# Mutating a minibinder against an acyl carrier protein

The target is the oxytetracycline polyketide synthase acyl carrier protein from Actinomycetes.

Target sequence: MTTRELLSLDDLRRILREAAGDDDTVDIDGDILDTPFVELGFDSLAILETVSRVSREFSVALPDEVVERCDTPRAFLEDVNRTLTGV

Starting binder: SYRGLPFDEKLRIARRAFREAERPGVDEDEIEEAFDEIARAFTLEQLREIHREQFRVGRLIKREDPRKAFLIDLFLRLMEERIRELRRERRR

A model of the two together, with the target as the first chain:
């Protein structure tokens, strides 16, 4: 049985900050849970990079449609963690 | 060649190339060469995933950001050509 750590908001902030680089117009440290990724300044390639990085770090296969259905960090965290826990 | 890098790292490189292409004064031939090199770094499956997302976004922003839409269209065309090449290679 493989024990997997869950994706926390802090984990997601770290990954999003790395994807944003030094772009200081993006506020990752605030209340981001319900702000759509595009409003946070993340385009589709940045979201795809984030999904791919999470998949690699947490050893989880994420469906292609995650990018389409998870508009916000909250939706993304819930979807990924549902996959990690098998429920 | 960065072909052996993880998908997220290759995507980071592609995103950097897009940002560079959006800067004023960059020659279109240089952009096309860079985008072609990037498209060649991805697997067939990775290209299909990127193409799907870029196609969707390109349709959404065409009126609001014509420069970005142009760059997305260019990348879509180069990816489509590479996808066709890879499909031909699989049949052999």
């Amino acid at each position: 049985m493989t024990t997997r750590e869950l994706l926390s908001l802090d984990d997601l902030r770290r990954i999003l900050r790395e994807a944003a680089g030094d772009d200081d117009t993006v506020d990752i440290d605030g209340d981001i849970l319900d702000t759509p990724f595009v409003e946070l300044g993340f385009d589709s390639l940045a979201i795809l990079e984030t999904v791919s990085r999470v998949s690699r770090e947490f050893s989880v296969a994420l469906p292609d449609e995650v990018v389409e259905r998870c508009d916000t960090p909250r939706a993304f965290l819930e979807d990924v963690n549902r996959t990690l826990t098998g429920v | 060649s960065y072909r052996g890098l993880p998908f997220d790292e290759k995507l980071r490189i592609a995103r950097r190339a897009f940002r560079e292409a959006e800067r004023p004064g960059v020659d279109e031939d240089e952009i096309e060469e860079a985008f072609d090199e990037i498209a060649r770094a991805f697997t067939l499956e990775q290209l299909r995933e990127i193409h799907r997302e870029q196609f969707r976004v390109g349709r959404l922003i065409k009126r609001e950001d014509p420069r970005k839409a142009f760059l997305i269209d260019l990348f879509l065309r180069l990816m489509e050509e590479r996808i066709r090449e890879l499909r031909r290679e699989r049949r052999r």

Nothing here has been assayed: all structures and effects on binding are a model's predictions.

## Step 1: Glu64Arg

Problem: How does Glu64Arg compare with the reference, the best design so far and at present the starting binder?

Solution: It is predicted to be damaging and is dropped. In the binder's third helix, Glu64 has no stable contact, and arginine only grazes target Val38 and Glu39. Elsewhere, salt bridges to target Arg53 appear while binder Gln54 leaves target Leu45. These mixed changes offer no clear explanation.

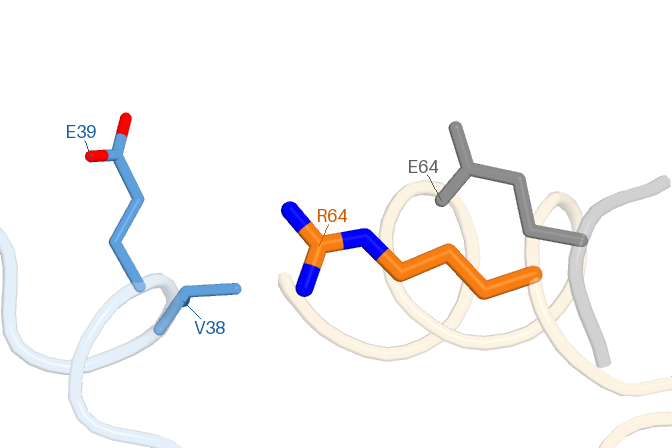
Glu64Arg near target Val38 and Glu39, with the old side chain gray, the new one orange and target residues blue. Each close-up shows one of several predicted models, with close polar atoms joined by dashes; the text goes by what most predictions agree on, which may be fewer bonds.

## Step 2: Leu11Trp + Glu53Val + Val57Leu

Problem: What do Leu11Trp + Glu53Val + Val57Leu do together?

Solution: The set is predicted to be severely damaging, leaving no reliable pose. In the reference, first-helix Leu11 rests against target Leu48 and Glu49, while third-helix Glu53 meets target Val67 and Val57 brushes target Ser44. Tryptophan may crowd the interface, but no mutation can be blamed individually. The reference stays.

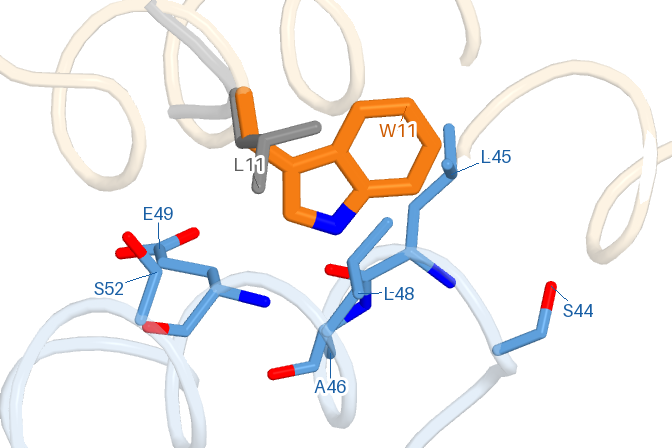
Leu11Trp overlaid on the reference pose, near target Leu48 and Glu49.

## Step 3: Gln54Phe

Problem: How does the third helix respond to Gln54Phe?

Solution: A heavily damaging effect is predicted, and the variant is discarded. Binder Gln54 hydrogen-bonds to target Ser44 and lies against target Leu45; with phenylalanine, no convincing complex emerges. The ring cannot make that bond and may be too bulky.

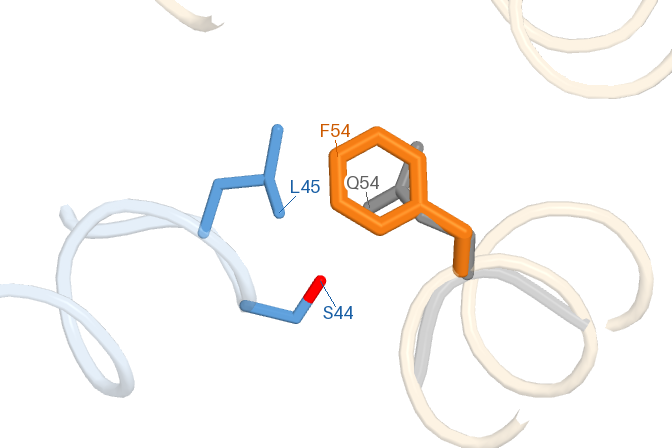
Gln54Phe overlaid on the reference pose, beside target Ser44 and Leu45.

## Step 4: Phe18Met + Leu60Glu + Glu64Arg

Problem: What follows from Phe18Met + Leu60Glu + Glu64Arg?

Solution: The combination is predicted to be advantageous and becomes the reference. Met18, in the binder's first helix, keeps phenylalanine's contact with target Leu45. Third-helix positions 60 and 64, previously without lasting contacts, now engage: Glu60 leans on target Val38, and Arg64 forms a salt bridge with target Glu39. Binder Arg12 and Arg15 also pair with target Glu18 and Asp43, respectively.

The extended interface plausibly explains the gain. Since Glu64Arg alone fared worse, the benefit appears to require one or both of its companions.

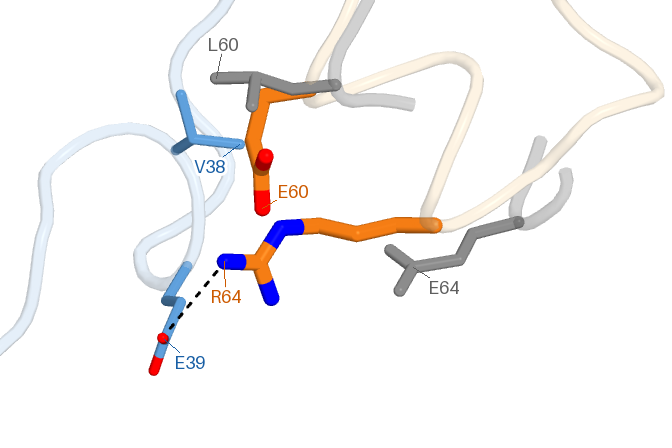
Glu64Arg and Leu60Glu by target Val38 and Glu39, with the old binder overlaid on the new pose.

## Step 5: Arg56Gly

Problem: What is the effect of Arg56Gly in the binder's third helix?

Solution: It is predicted to be severely damaging and is set aside. The arginine hydrogen-bonds to the backbone of target Val67, touches target Glu68 and pairs with target Asp71. Glycine keeps none of this, and the binder shifts, losing contacts with target Asp43, Leu45 and Leu48. Arginine probably anchors this acidic region, and glycine may also weaken the helix.

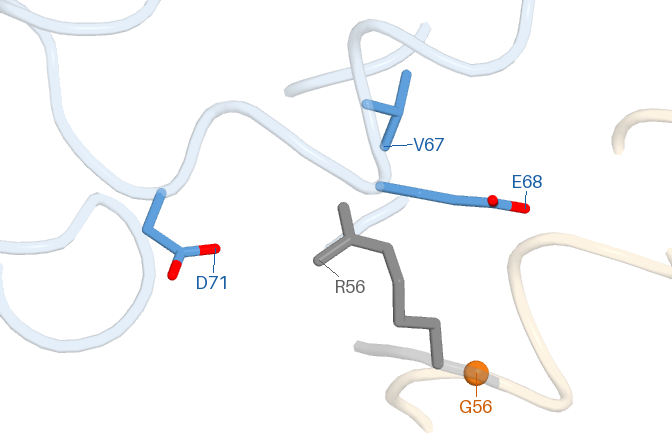
Arg56Gly with target Val67, Glu68 and Asp71.

## Step 6: Phe7His + Leu11Val + Arg15Trp

Problem: How does the first helix take Phe7His + Leu11Val + Arg15Trp?

Solution: The prediction is strongly damaging, with no dependable pose, so the reference stands. Binder Phe7 normally touches target Ser52, and Leu11 covers target Leu48. Binder Arg15 pairs with target Asp43 and hydrogen-bonds to the backbone of target Ala19 and Ala20. Tryptophan lacks that charge and valine has less reach, though their effects cannot be separated from histidine's.

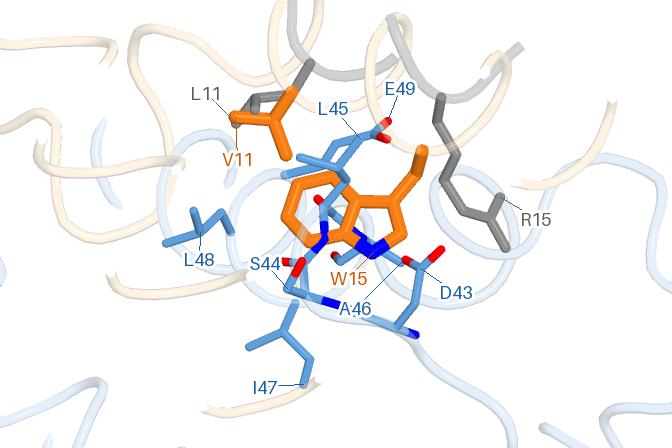
Arg15Trp and Leu11Val overlaid on the reference pose, facing target Asp43 through Glu49.

## Step 7: Pro6Asp + Leu11Asp

Problem: What happens with Pro6Asp + Leu11Asp?

Solution: This pair is predicted to be very damaging and is not kept. Pro6, in the binder's opening loop, lies against target Arg56, but the variant cannot be placed with confidence. One possible cause is Asp11, which would put a negative charge beside target Glu49 and remove hydrophobic cover from target Leu48.

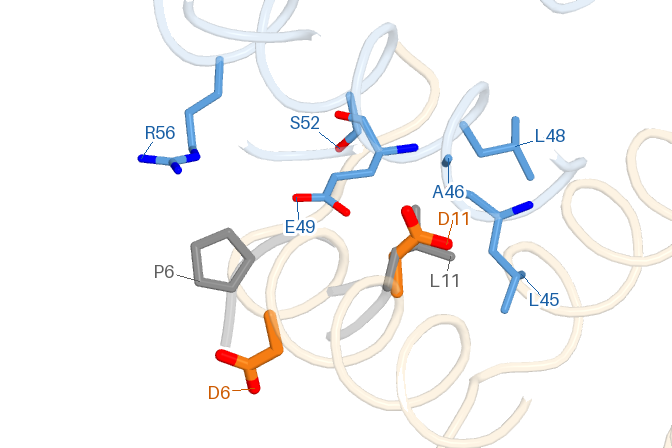
Leu11Asp and Pro6Asp overlaid on the reference pose, near target Leu48, Glu49 and Arg56.

## Step 8: Asp8His

Problem: How does Asp8His fare in the first helix?

Solution: It is predicted to be damaging, leaving the reference unchanged. Histidine retains the backbone hydrogen bond to target Ser52 and touches target Arg53 and Arg56, but loses aspartate's salt bridge to that Arg56. Binder Glu9 loses its bridge to the same arginine. This basic patch seems to prefer an acidic partner.

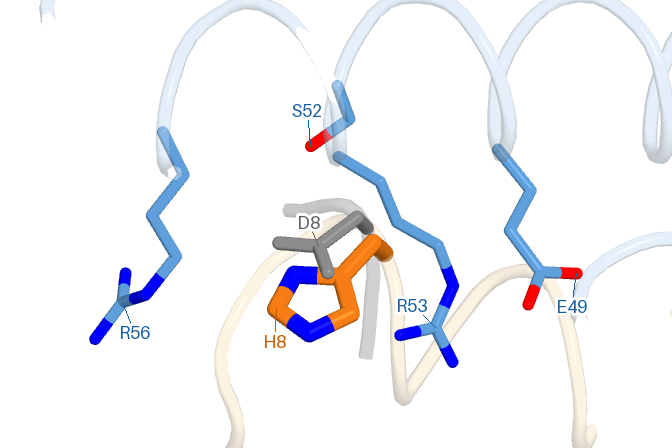
Asp8His among target Glu49, Ser52, Arg53 and Arg56.

## Step 9: Pro6Asp + Arg64Gly

Problem: What comes of Pro6Asp + Arg64Gly?

Solution: A damaging effect is predicted, and neither mutation is retained. Binder Asp6 adds a salt bridge with target Arg56 to the packing that proline provided, but binder Glu9 loses its own bridge there. Gly64 gives up arginine's pairing with target Glu39. The new bridge may merely replace an old one while the far end comes loose.

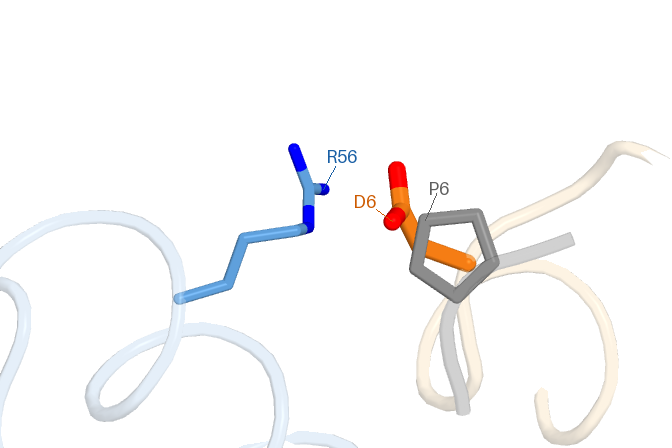
Pro6Asp beside target Arg56.

## Step 10: Asp8Val + Arg56Gln

Problem: How does Asp8Val + Arg56Gln compare with the reference?

Solution: It is predicted to be severely damaging and is rejected. No trustworthy pose remains once binder Asp8, which pairs with target Arg56, and binder Arg56, which pairs with target Asp71, are both neutralized. This agrees with steps 5 and 8, where replacing either residue alone was costly.

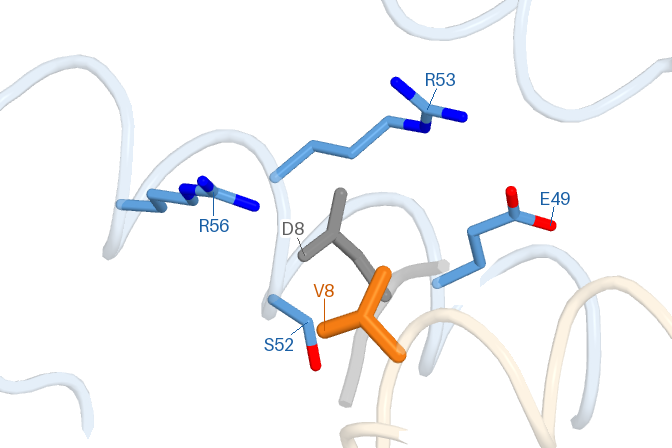
Asp8Val with target Glu49, Ser52, Arg53 and Arg56.

## Step 11: Glu49Phe + Ile50Leu + Glu60Leu

Problem: What do Glu49Phe + Ile50Leu + Glu60Leu do in the third helix?

Solution: Together they are predicted to be highly damaging, and the reference remains. Binder Glu49 and Ile50 sit against target Leu48, and Glu60 against target Val38; the variant has no credible placement. The ring might crowd Leu48, or restoring Leu60 might undo part of step 4, but the cause is unresolved.

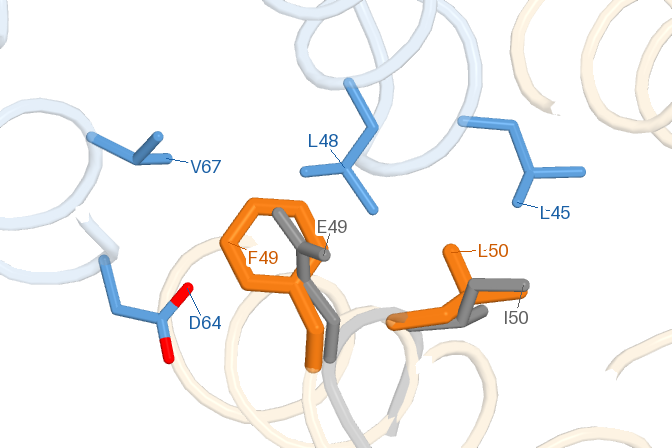
Glu49Phe and Ile50Leu overlaid on the reference pose, near target Leu45, Leu48, Asp64 and Val67.

## Step 12: Glu49Leu + Arg64Lys

Problem: What is the result of Glu49Leu + Arg64Lys?

Solution: The pair is predicted to be tolerated, roughly matching the reference without replacing it. Binder Leu49 keeps contact with target Leu48 and rests on target Asp64, where glutamate brought like charges close. Binder Lys64 preserves the salt bridge to target Glu39, suggesting that either basic residue can serve.

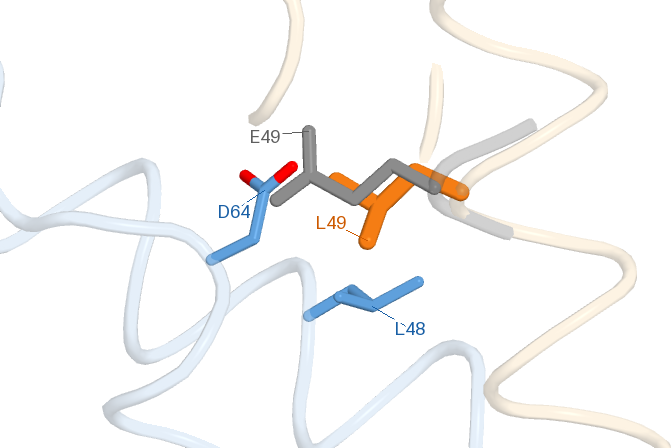
Glu49Leu beside target Leu48 and Asp64.

## Step 13: Glu49Met

Problem: What does Glu49Met do by itself?

Solution: The model predicts that it is tolerated, with no clear gain, so the binder keeps Glu49. Methionine removes the like-charge pairing and touches target Asp64, but loses contact with target Leu48. These effects may cancel, or the repulsion may cost little to begin with.

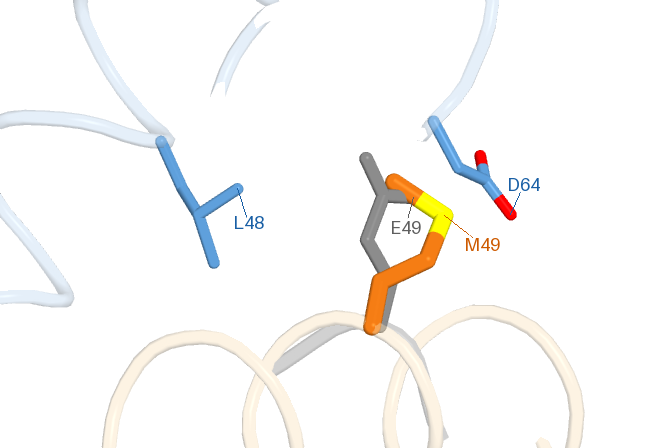
Glu49Met beside target Leu48 and Asp64.

## Step 14: Asp8Glu + Glu9Gln + Leu11Asp

Problem: How does the binder handle Asp8Glu + Glu9Gln + Leu11Asp?

Solution: These mutations are predicted to be severely damaging and are abandoned. Binder Asp8 and Glu9 both pair with target Arg56 in the reference, whereas the variant yields no reliable complex. Glu8 lengthens one partner, Gln9 neutralizes the other, and Asp11 would again bring charge against target Leu48 and Glu49. Any could contribute.

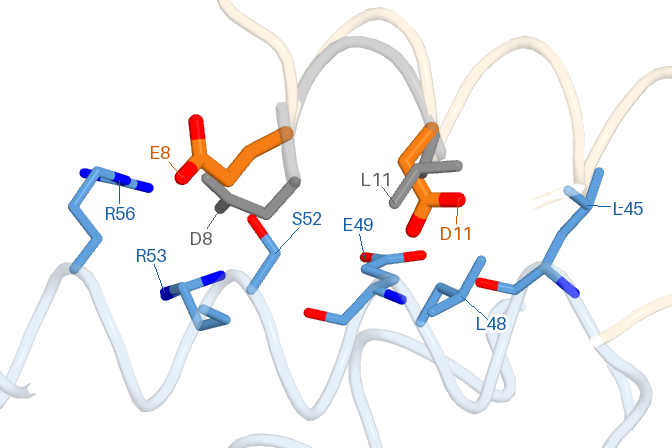
Asp8Glu and Leu11Asp overlaid on the reference pose, near target Leu48, Glu49 and Arg56.

## Step 15: Arg15Ile + Arg64Tyr

Problem: What effect does Arg15Ile + Arg64Tyr have?

Solution: The predicted effect is strongly damaging, with no convincing pose, and the reference holds. Neither replacement can reproduce the salt bridges from binder Arg15 to target Asp43 and from binder Arg64 to target Glu39. Isoleucine's side chain also cannot hydrogen-bond to the target's backbone. Losing positive charge against these acidic sites is a plausible cause.

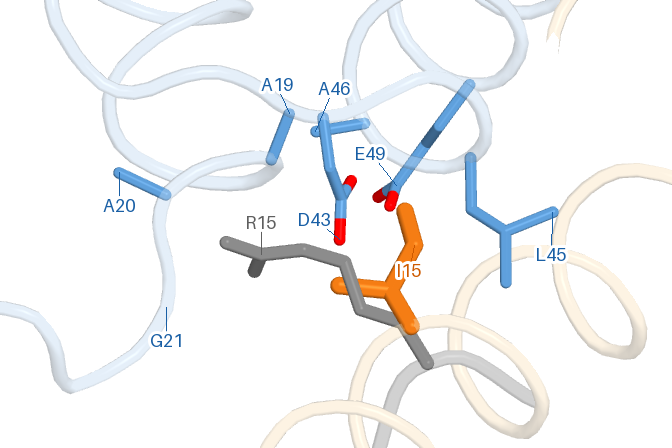
Arg15Ile overlaid on the reference pose, near target Ala19, Ala20 and Asp43.

## Step 16: Glu53Val

Problem: How does Glu53Val fare alone?

Solution: It is predicted to be advantageous and gives a new reference. Valine keeps glutamate's contacts with target Leu48 and Val67 and adds target Ser44. Binder Phe7 regains target Leu48, although binder Arg56 loses its bridge to target Asp71. A compact hydrophobic residue probably suits this nonpolar patch better than a charge. That points to the other mutations as the trouble in step 2, though the background differed.

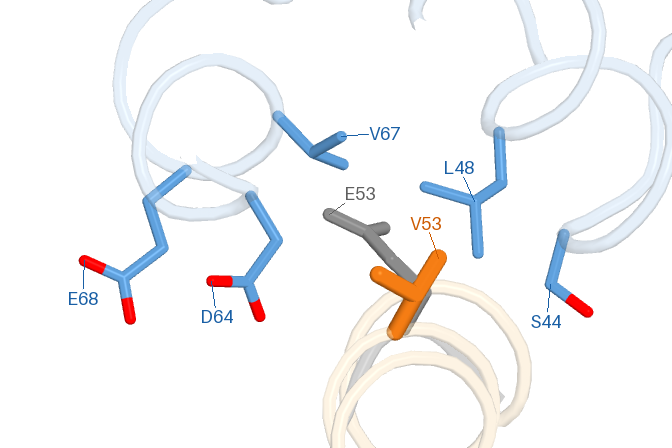
Glu53Val among target Ser44, Leu48 and Val67.

## Step 17: Arg19Lys + Asp27Pro

Problem: What does Arg19Lys + Asp27Pro change?

Solution: An advantageous effect is predicted, and both mutations enter the reference. In the binder's first helix, Lys19 forms a salt bridge with target Asp23, which arginine only touched. Binder Arg15 switches its bridge from target Asp43 to target Glu49. Loop position 27 has no persistent target contact before or after, though proline may stiffen the loop. Neither mutation can be credited alone.

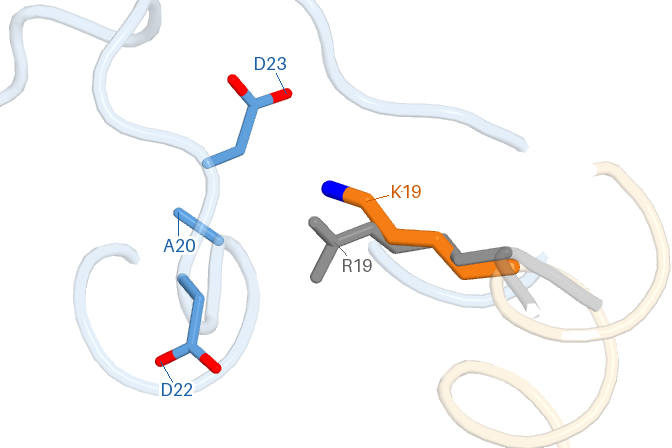
Arg19Lys near target Ala20, Asp22 and Asp23.

## Step 18: Glu9Tyr + Val53Trp + Val57Asn

Problem: What results from Glu9Tyr + Val53Trp + Val57Asn?

Solution: The set is predicted to be heavily damaging and is discarded. Binder Tyr9 touches target Arg56 without glutamate's salt bridge. Asn57 keeps valine's contact with target Ser44 but loses target Ile47. Trp53 reaches that isoleucine and hydrogen-bonds to the backbone of target Ser44. Its extra contacts apparently cannot offset the losses, or its bulk may itself be a burden.

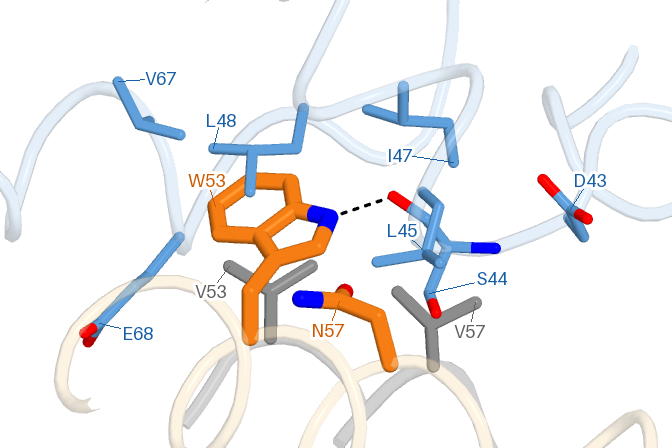
Val53Trp and Val57Asn near target Ser44, Ile47, Leu48 and Val67.

## The resulting design

The best design comes from step 17 and carries Phe18Met + Arg19Lys + Asp27Pro + Glu53Val + Leu60Glu + Glu64Arg. It is predicted to bind far better than the starting binder, with a confidently modelled interface.

Final binder: SYRGLPFDEKLRIARRAMKEAERPGVPEDEIEEAFDEIARAFTLEQLREIHRVQFRVGREIKRRDPRKAFLIDLFLRLMEERIRELRRERRR

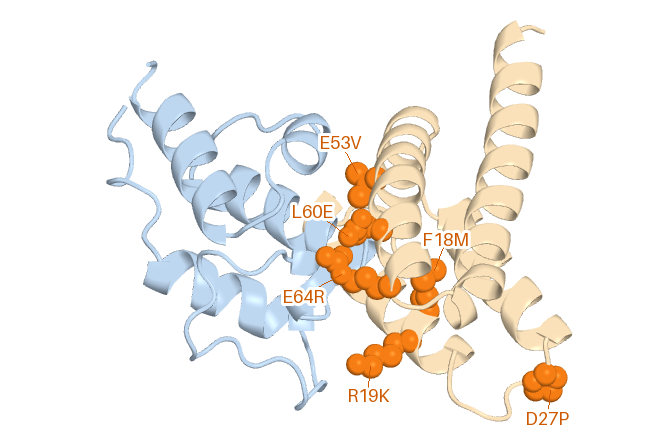
The final complex, with the target pale blue, the binder pale orange and side chains that differ from the start as orange spheres.

## What this target wants

The predictions favor a hydrophobic center flanked by complementary charges, presented by the binder's first and third helices. Binder Phe7, Leu11, Met18, Ile50, Val53 and Val57 cover target Leu45, Ile47, Leu48 and Val67. Compact valine suits position 53, while polar Gln54 supplies a hydrogen bond to target Ser44.

Around this center, the predictions favor acidic binder residues at 8 and 9, facing target Arg56. Basic residues suit binder positions 15, 19, 56 and 64, which in the final design pair with target Glu49, Asp23, Glu68 and Glu39, respectively. The support is most direct for Asp8 and Arg56, each tested alone. Position 64 appears to accept arginine or lysine, but arginine features in a gain only alongside Met18 and Glu60. Binder position 49 is more forgiving, accepting glutamate, leucine or methionine.

The predictions argue against removing these salt bridges or placing phenylalanine at binder position 54. They also caution against replacing Leu11 or adding large rings to the center, although that evidence comes from combined mutations.